Q: The target is a Spy/CpxP family protein refolding chaperone from Phenylobacterium sp., possibly a single domain of it: MTADLIRLHDDLRLSDGQEADWKAYTLAVAPSQDLLARHRATSELLPLVPTPRRIALIEATMAQDNLDFKRQSAAVNAFYGKLTPDQQKVFDRETLPPSDAGGDRR

The starting nanobody, numbered sequentially like the target: QVQLVESGGGLVQAGGSLRLSCAASGSTGSIFIMGWYRQAPGKERELVAAIRVRFGSAYYADSVKGRFTISRDNAKNTVYLQMNSLKPEDTAVYYCAAISYELFKVYWGQGTQVTVSS

This is the structural model for those sequences.
Amino acid sequence: MTADLIRLHDDLRLSDGQEADWKAYTLAVAPSQDLLARHRATSELLPLVPTPRRIALIEATMAQDNLDFKRQSAAVNAFYGKLTPDQQKVFDRETLPPSDAGGDRR
Amino acid sequence: QVQLVESGGGLVQAGGSLRLSCAASGSTGSIFIMGWYRQAPGKERELVAAIRVRFGSAYYADSVKGRFTISRDNAKNTVYLQMNSLKPEDTAVYYCAAISYELFKVYWGQGTQVTVSS
Repeated sequence: MTADLIRLHDDLRLSDGQEADWKAYTLAVAPSQDLLARHRATSELLPLVPTPRRIALIEATMAQDNLDFKRQSAAVNAFYGKLTPDQQKVFDRETLPPSDAGGDRR
Repeated sequence: QVQLVESGGGLVQAGGSLRLSCAASGSTGSIFIMGWYRQAPGKERELVAAIRVRFGSAYYADSVKGRFTISRDNAKNTVYLQMNSLKPEDTAVYYCAAISYELFKVYWGQGTQVTVSS
């Protein structure tokens, strides 16, 4: 798990009945072997093919990445729905992308 | 461009542990997956473990599940591979990899040697 997932798990203070839901969520949002293989293949092929084929490879990769994102988003929403309101506030606060390190103006 | 620098490889006895580190620098904002591959002599480079940079759990190859743990420090753009219960079969050059949305590139480190003696 990432450091963010370890912290989130600790801070959510999940009940025993929620731990199975946590495991399902973390498995669903893990990178798949198909995604990893697809990106490796595309990266290795791009310099070897002419521009029209590069465009086709990129489009196919983006299409599958979008399907992966939709599946992962559905798993996030399903897990979120099983949290208490207090746990949802923790989830919302802790899953924001990292802020800009130069946030001294705020 | 992204630069990846591995460290932490070495010689260790079977049953021992090592912790690999991979620091990413440069245009890292488009990286969404980081991971570890390994290549043993005479074999193809194989996926060991990978982690989504944001809000994902890890993938592990079956051969390392329960023994290896990948983790990431978001503040340092660094990913770690904790390797426990090492076996001679784990002997390989370990490569860090980063997958970027920008130009659909996979970046590779130069590798770090891990040698597990019996």

A: Every structure and outcome here is a computed prediction, and none is confirmed by experiment.

Q: Is predicted binding worse or better with F55Y?

A: Better. In the binder's CDR2, Phe55 rests on the target's Thr95, whereas Tyr55 lies against Val29 and Val76. Nearby, binder Ser57 moves its hydrogen bond from the backbone of target Thr26 to that of Val29. The new hydroxyl shows no hydrogen bond, so the benefit may come from seating the ring on greasier residues. This variant becomes the running best.

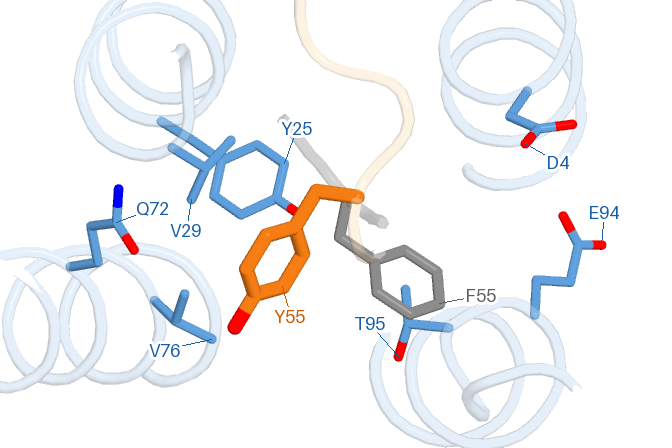
F55Y near target Val29, Val76 and Thr95, with the old side chain gray, the new one orange and the target's residues blue. These views use one predicted model apiece and draw its polar contacts as dashes; the text counts only contacts that most of the models share.

Q: How would binding shift if the binder took on G29R?

A: It is predicted to strengthen. Gly29 in CDR1 only grazes the target's Asp100 and Ala101, and Arg29 ends up near target Arg105, a like charge that should repel it. Binder Phe32 gains packing on target Leu35, while binder Phe104 and Val106 lose theirs on His39. These contacts don't readily explain the gain, but the running best now carries both F55Y and G29R.

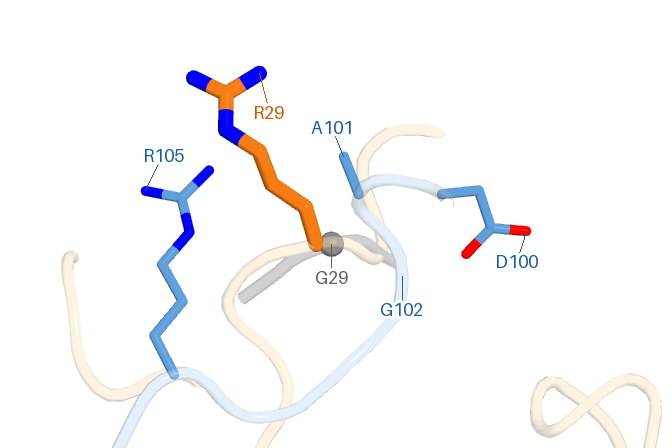
G29R beside target Asp100, Ala101, Gly102 and Arg105.

Q: Does K105P do anything to predicted binding at all?

A: Yes, it weakens it. Lysine and proline alike merely brush the target's Ser43 from this CDR3 position, and binder Phe104 regains contact with target His39. The contacts give no clear cause, though proline does remove a charge and restrict the loop's backbone. The running best keeps Lys105.

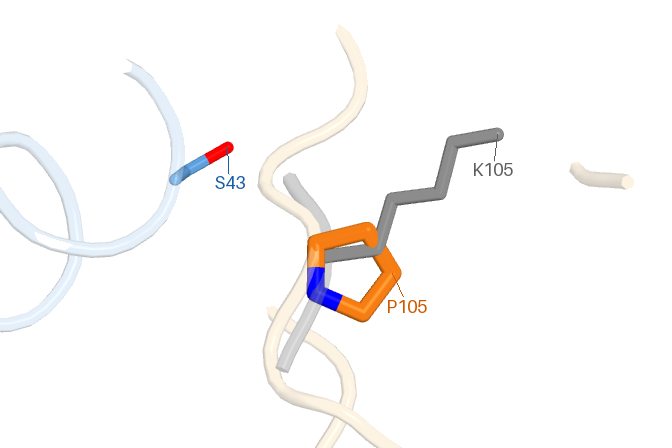
K105P next to target Ser43.

Q: Is modelled binding worse or better with R29T/I51W/Y101S/V106N?

A: Far worse, and the binder no longer has a reliable placement. In the running best, Arg29 is near target Arg105, Ile51 in CDR2 packs on Thr2, and Tyr101 in CDR3 leans on Arg106. Val106, also in CDR3, both packs on target Ser43 and bonds to it through the backbone. The mutations add bulk at 51, remove a ring at 101 and make 106 polar, but none can be blamed individually. All are dropped.

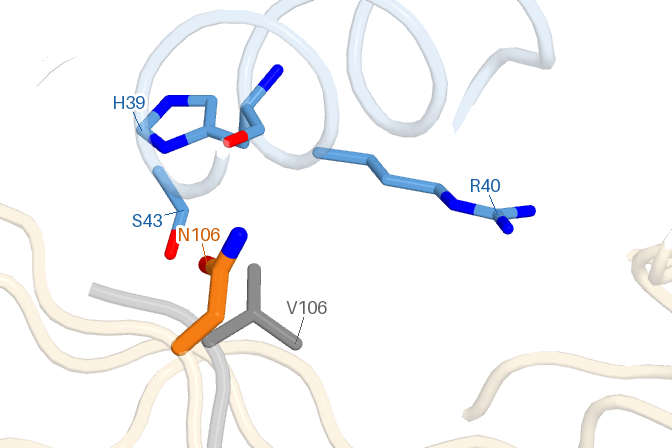
V106N near target His39, Arg40 and Ser43, with the variant laid onto the earlier design's pose.

Q: What would happen to binding with G56Y?

A: It would likely weaken sharply, with no dependable pose. Gly56 in CDR2 makes a backbone hydrogen bond to the target's Thr2. Tyrosine could in principle keep that bond, so the contact alone doesn't explain the loss. Perhaps the binder as it stands adapts poorly to a large ring in place of flexible glycine. The running best is unchanged.

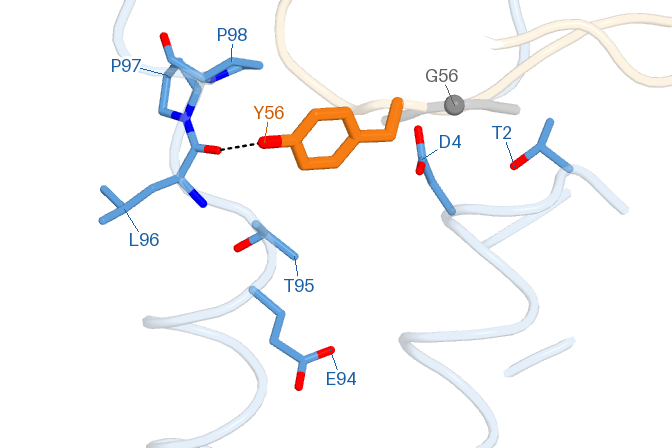
G56Y among target Thr2, Asp4, Glu94 and Thr95.

Q: Does I33S make any difference to predicted binding?

A: Yes, it weakens it greatly, leaving the docking uncertain. Ile33 in CDR1 nestles against the target's Pro31, Leu35 and Leu36, a hydrophobic patch well suited to a branched hydrocarbon side chain. Serine is short and polar, and presumably leaves that patch poorly covered. Ile33 stays.

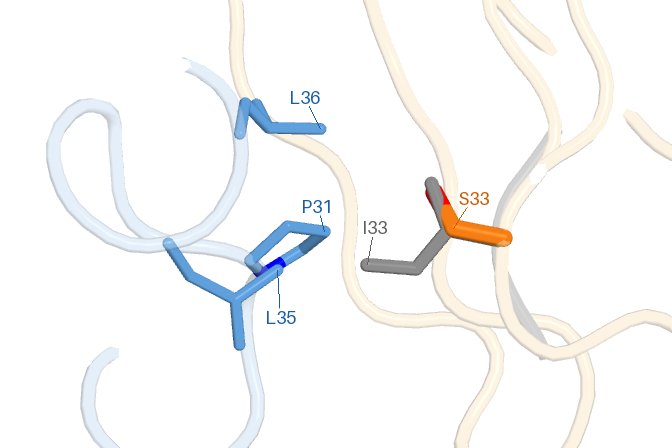
I33S facing target Pro31, Leu35 and Leu36, with the variant superposed on the earlier design's pose.

Q: Is binding expected to be worse or better with F32Y?

A: Much worse. Phe32 in CDR1 packs on the target's Leu35 and His39. Tyr32 keeps His39 and hydrogen bonds to it, but gives up Leu35, while binder Phe104 and Val106 return to His39. The lost hydrophobic contact may matter, although it hardly accounts for so large a drop. An added hydrogen bond is no guarantee of improvement, and Phe32 is retained.

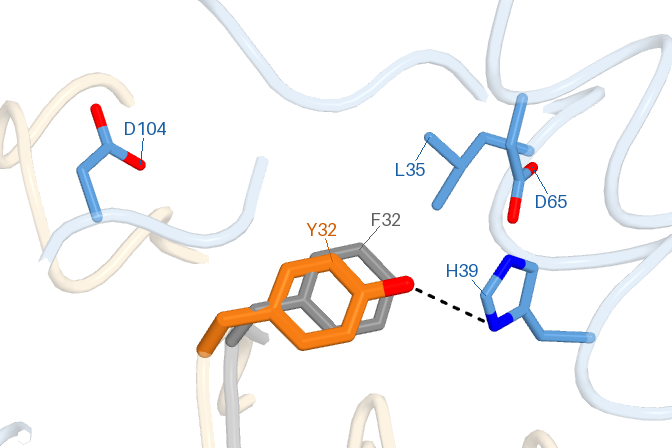
F32Y with target Leu35, His39, Asp65 and Asp104.

Q: How would binding shift if the binder took on R54M?

A: It would probably fall steeply, as no trustworthy pose emerges. Arg54 in CDR2 lies against the target's Pro97, in the stretch leading to its C-terminus. Methionine offers a similarly flexible chain but lacks arginine's flat, charged tip, which suggests that the tip matters. The running best keeps Arg54.

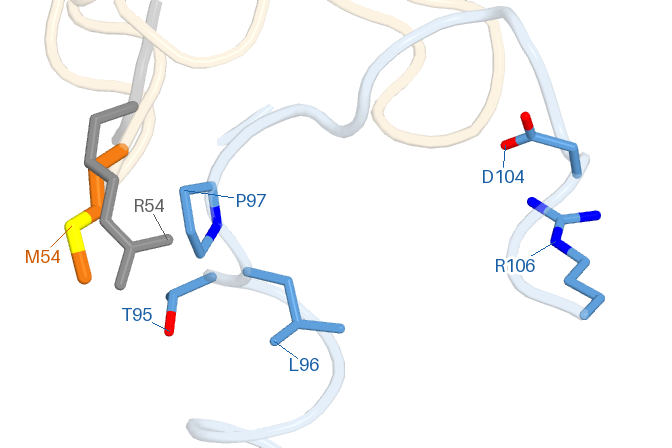
R54M near target Thr95, Pro97, Asp104 and Arg106.

Q: Does I51V/S57R/Y101W/V106I do anything to modelled binding?

A: Yes, it weakens it severely, and the binder's position becomes unclear. The mutations disturb Ile51 on target Thr2, Tyr101 on Arg106 and Val106 on Ser43. They also replace Ser57, which sits snugly on the target's Val29 and Ala30 and hydrogen bonds to their backbone. Arginine could be too large for that spot, but this variant cannot separate its effect from the others. None is carried forward.

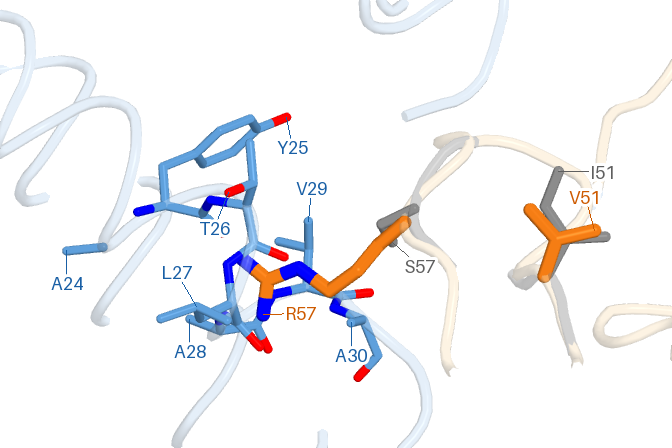
S57R and I51V with target Thr26, Val29 and Ala30, the variant laid onto the earlier design's pose.

Q: Is predicted binding worse or better with R54L?

A: Far worse, again without a credible pose. Leucine might seem a reasonable partner for the target's Pro97, yet it fares as poorly as methionine. Hydrophobic packing alone seems insufficient here, and arginine's reach, charge or hydrogen bonding probably contributes. Arg54 remains.

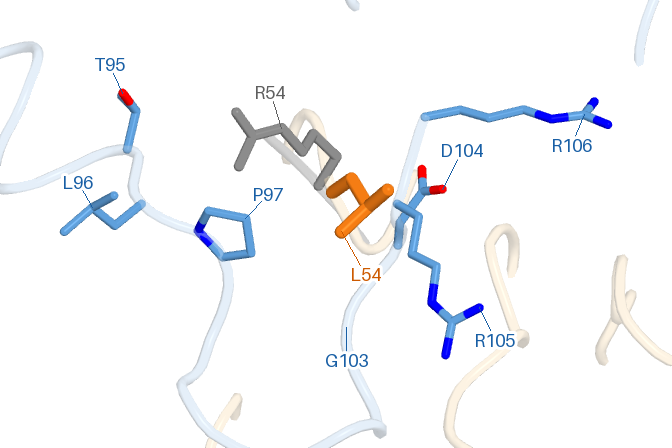
R54L near target Thr95, Pro97 and Arg106, with the variant superposed on the earlier design's pose.

Q: Which way would binding move with Y55I?

A: It would likely weaken. Ile55 touches the target's Val29, as Tyr55 does in the running best, but the surroundings change. Binder Ser57 loses its bond to the backbone of target Ala30 and Phe32 leaves Leu35, while binder Phe104 and Val106 pick up His39. A broad ring may position CDR2 better than a compact, branched side chain does. Tyr55 is kept.

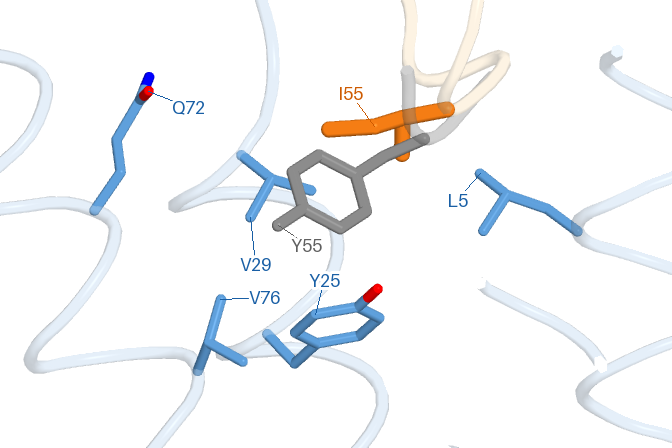
Y55I among target Leu5, Tyr25, Val29, Gln72 and Val76.

Q: Does F32L change predicted binding at all?

A: Yes, it weakens it a great deal. Where Phe32 spans the target's Leu35 and His39, Leu32 makes no lasting contact, and neighbouring Ile33 also slips off Leu35. Taken with the tyrosine result, this suggests a site that prefers a full aromatic ring without a polar tip. The running best holds on to Phe32.

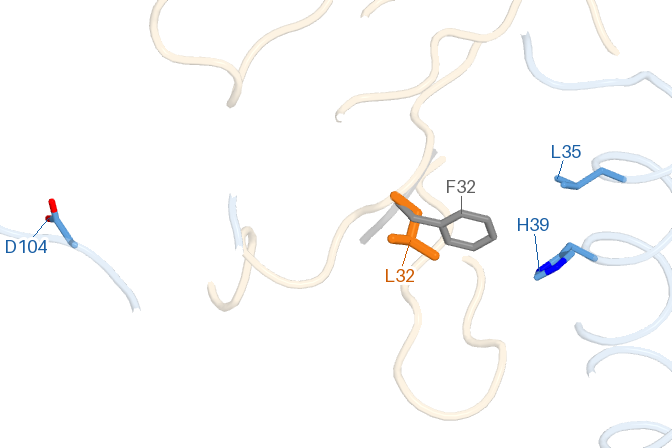
F32L beside target Leu35, His39 and Asp104.

Q: Is computed binding worse or better with Y101V?

A: Much worse, with no settled pose. Tyr101 in CDR3 packs on Arg106, the target's last residue. Aromatic faces pair well with arginine, and valine has neither the ring nor the reach. Tyrosine might also help shape CDR3 itself. The mutation is discarded.

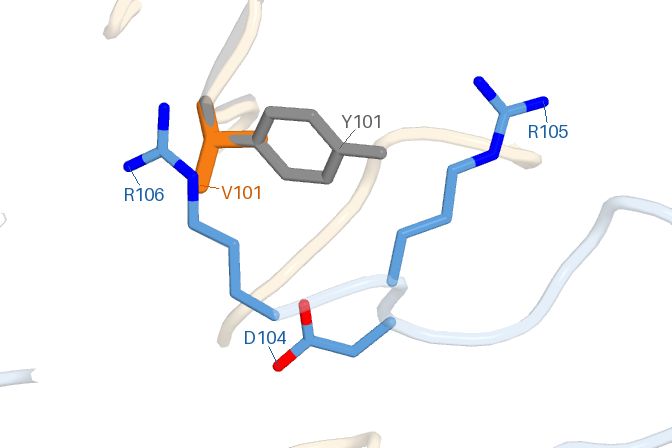
Y101V near target Asp104, Arg105 and Arg106, with the variant laid onto the earlier design's pose.

Q: How would binding shift if the binder took on Y55S?

A: It is predicted to weaken drastically, and the docking becomes unreliable. Serine keeps a hydroxyl but removes the ring that lies on the target's Val29. Since isoleucine costs less, nonpolar bulk appears to be the basic need here, with tyrosine meeting it best among the residues tried. Tyr55 stays.

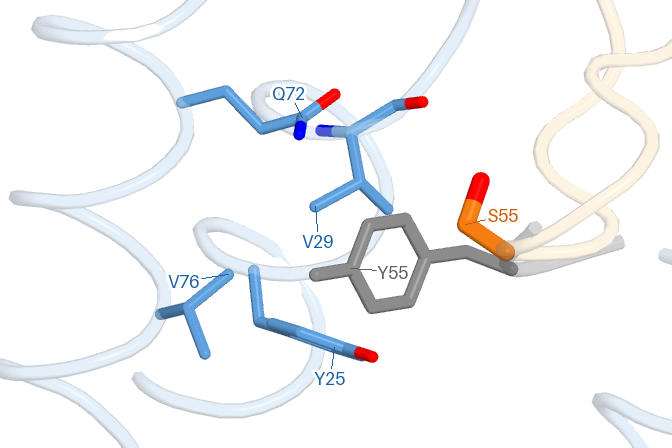
Y55S facing target Tyr25, Val29, Gln72 and Val76, with the variant superposed on the earlier design's pose.

Q: Does G56F do anything to predicted binding?

A: Yes, it weakens it badly, and no convincing pose remains to show whether Gly56's backbone bond to target Thr2 survives. Phenylalanine behaves like tyrosine on this same running best, so tyrosine's hydroxyl is unlikely to be the cause of that earlier loss. The mutation is not kept.

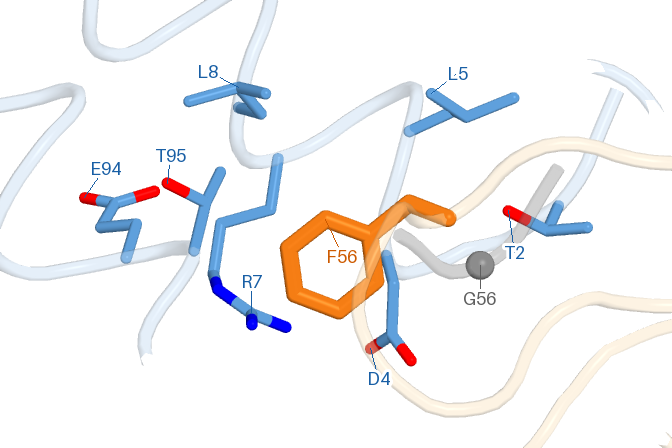
G56F among target Thr2, Asp4, Leu5 and Glu94.

Q: Is predicted binding worse or better with G56Y/Y59L/L103G/K105P?

A: Better, and this becomes the running best. Tyr56 keeps the backbone bond to the target's Thr2, packs on Asp4 and Leu5, and hydrogen bonds to the backbone of Glu94. Also in CDR2, Leu59 preserves Tyr59's packing on target Pro31 and Gln33 but loses its hydrogen bond to Gln33. In CDR3, Leu103 only skims target Leu46, and Gly103 has no stable contact. Pro105 now lies along the target helix at His39, Thr42, Ser43 and Leu46, where lysine hardly reaches Ser43.

Elsewhere, binder Tyr55 trades target Val29 for Phe91, Ala50 trades Leu36 for Pro31, Arg45 gains packing on Arg40, and Ile33 leaves Leu35. G56Y and K105P each hurt alone, so their effects depend on context. Glycine at 103 may free the loop to seat the proline, but no single mutation can be credited.

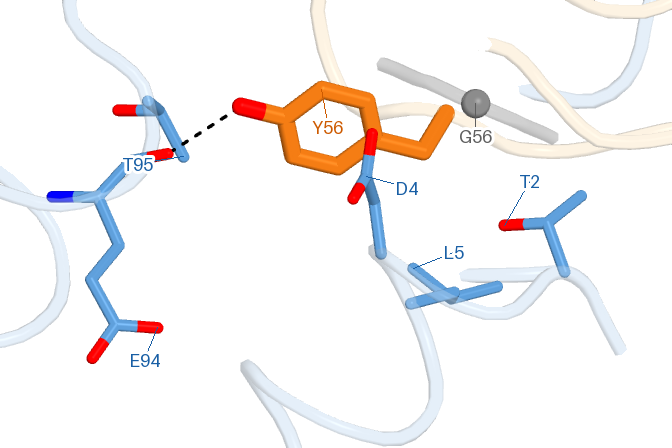
G56Y with target Thr2, Asp4, Leu5, Glu94 and Thr95.

Q: Which design is best overall?

A: That last variant, which carries G29R/F55Y/G56Y/Y59L/L103G/K105P. It has a confidently modelled interface and is predicted to bind far better than the start.

Its sequence is: QVQLVESGGGLVQAGGSLRLSCAASGSTRSIFIMGWYRQAPGKERELVAAIRVRYYSALYADSVKGRFTISRDNAKNTVYLQMNSLKPEDTAVYYCAAISYEGFPVYWGQGTQVTVSS

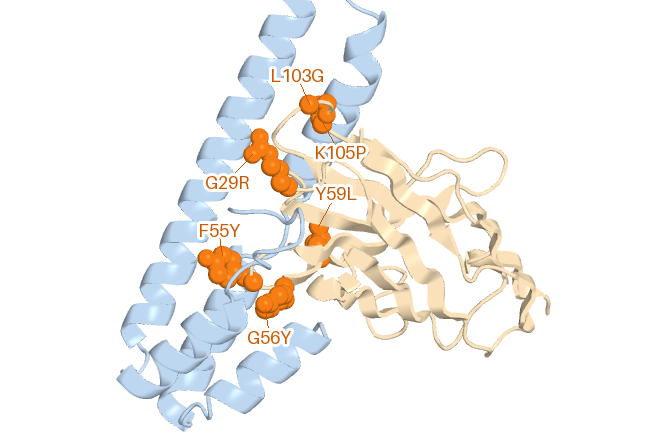
The whole final complex, with the target pale blue, the binder pale orange and the side chains that differ from the start as orange spheres.

Q: What does this target want from a binder?

A: The predictions favor hydrophobic cover for the target's Pro31, Leu35 and Leu36, supplied by a plain aromatic ring at binder position 32 and isoleucine at 33. They favor tyrosine at 55, which ends up against target Gln72, Val76, Phe91 and Thr95, arginine at 54 beside Pro97, and tyrosine at 101 against Arg106. Arginine also beats glycine at 29, for unclear reasons.

The best model further uses binder Arg52 for a salt bridge to target Asp68, Ser57 against Val29 and Ala30, and Val106 on His39 and Ser43, though no variant tests these individually. Tyr56 near the target's N-terminus and Pro105 along its helix are favored only in combination, alongside Leu59 and Gly103.

The predictions argue against small polar residues at 33 or 55, isoleucine at 55, tyrosine or leucine at 32, hydrophobic stand-ins for Arg54 and valine at 101. They also disfavor introducing a ring at 56 or proline at 105 on its own.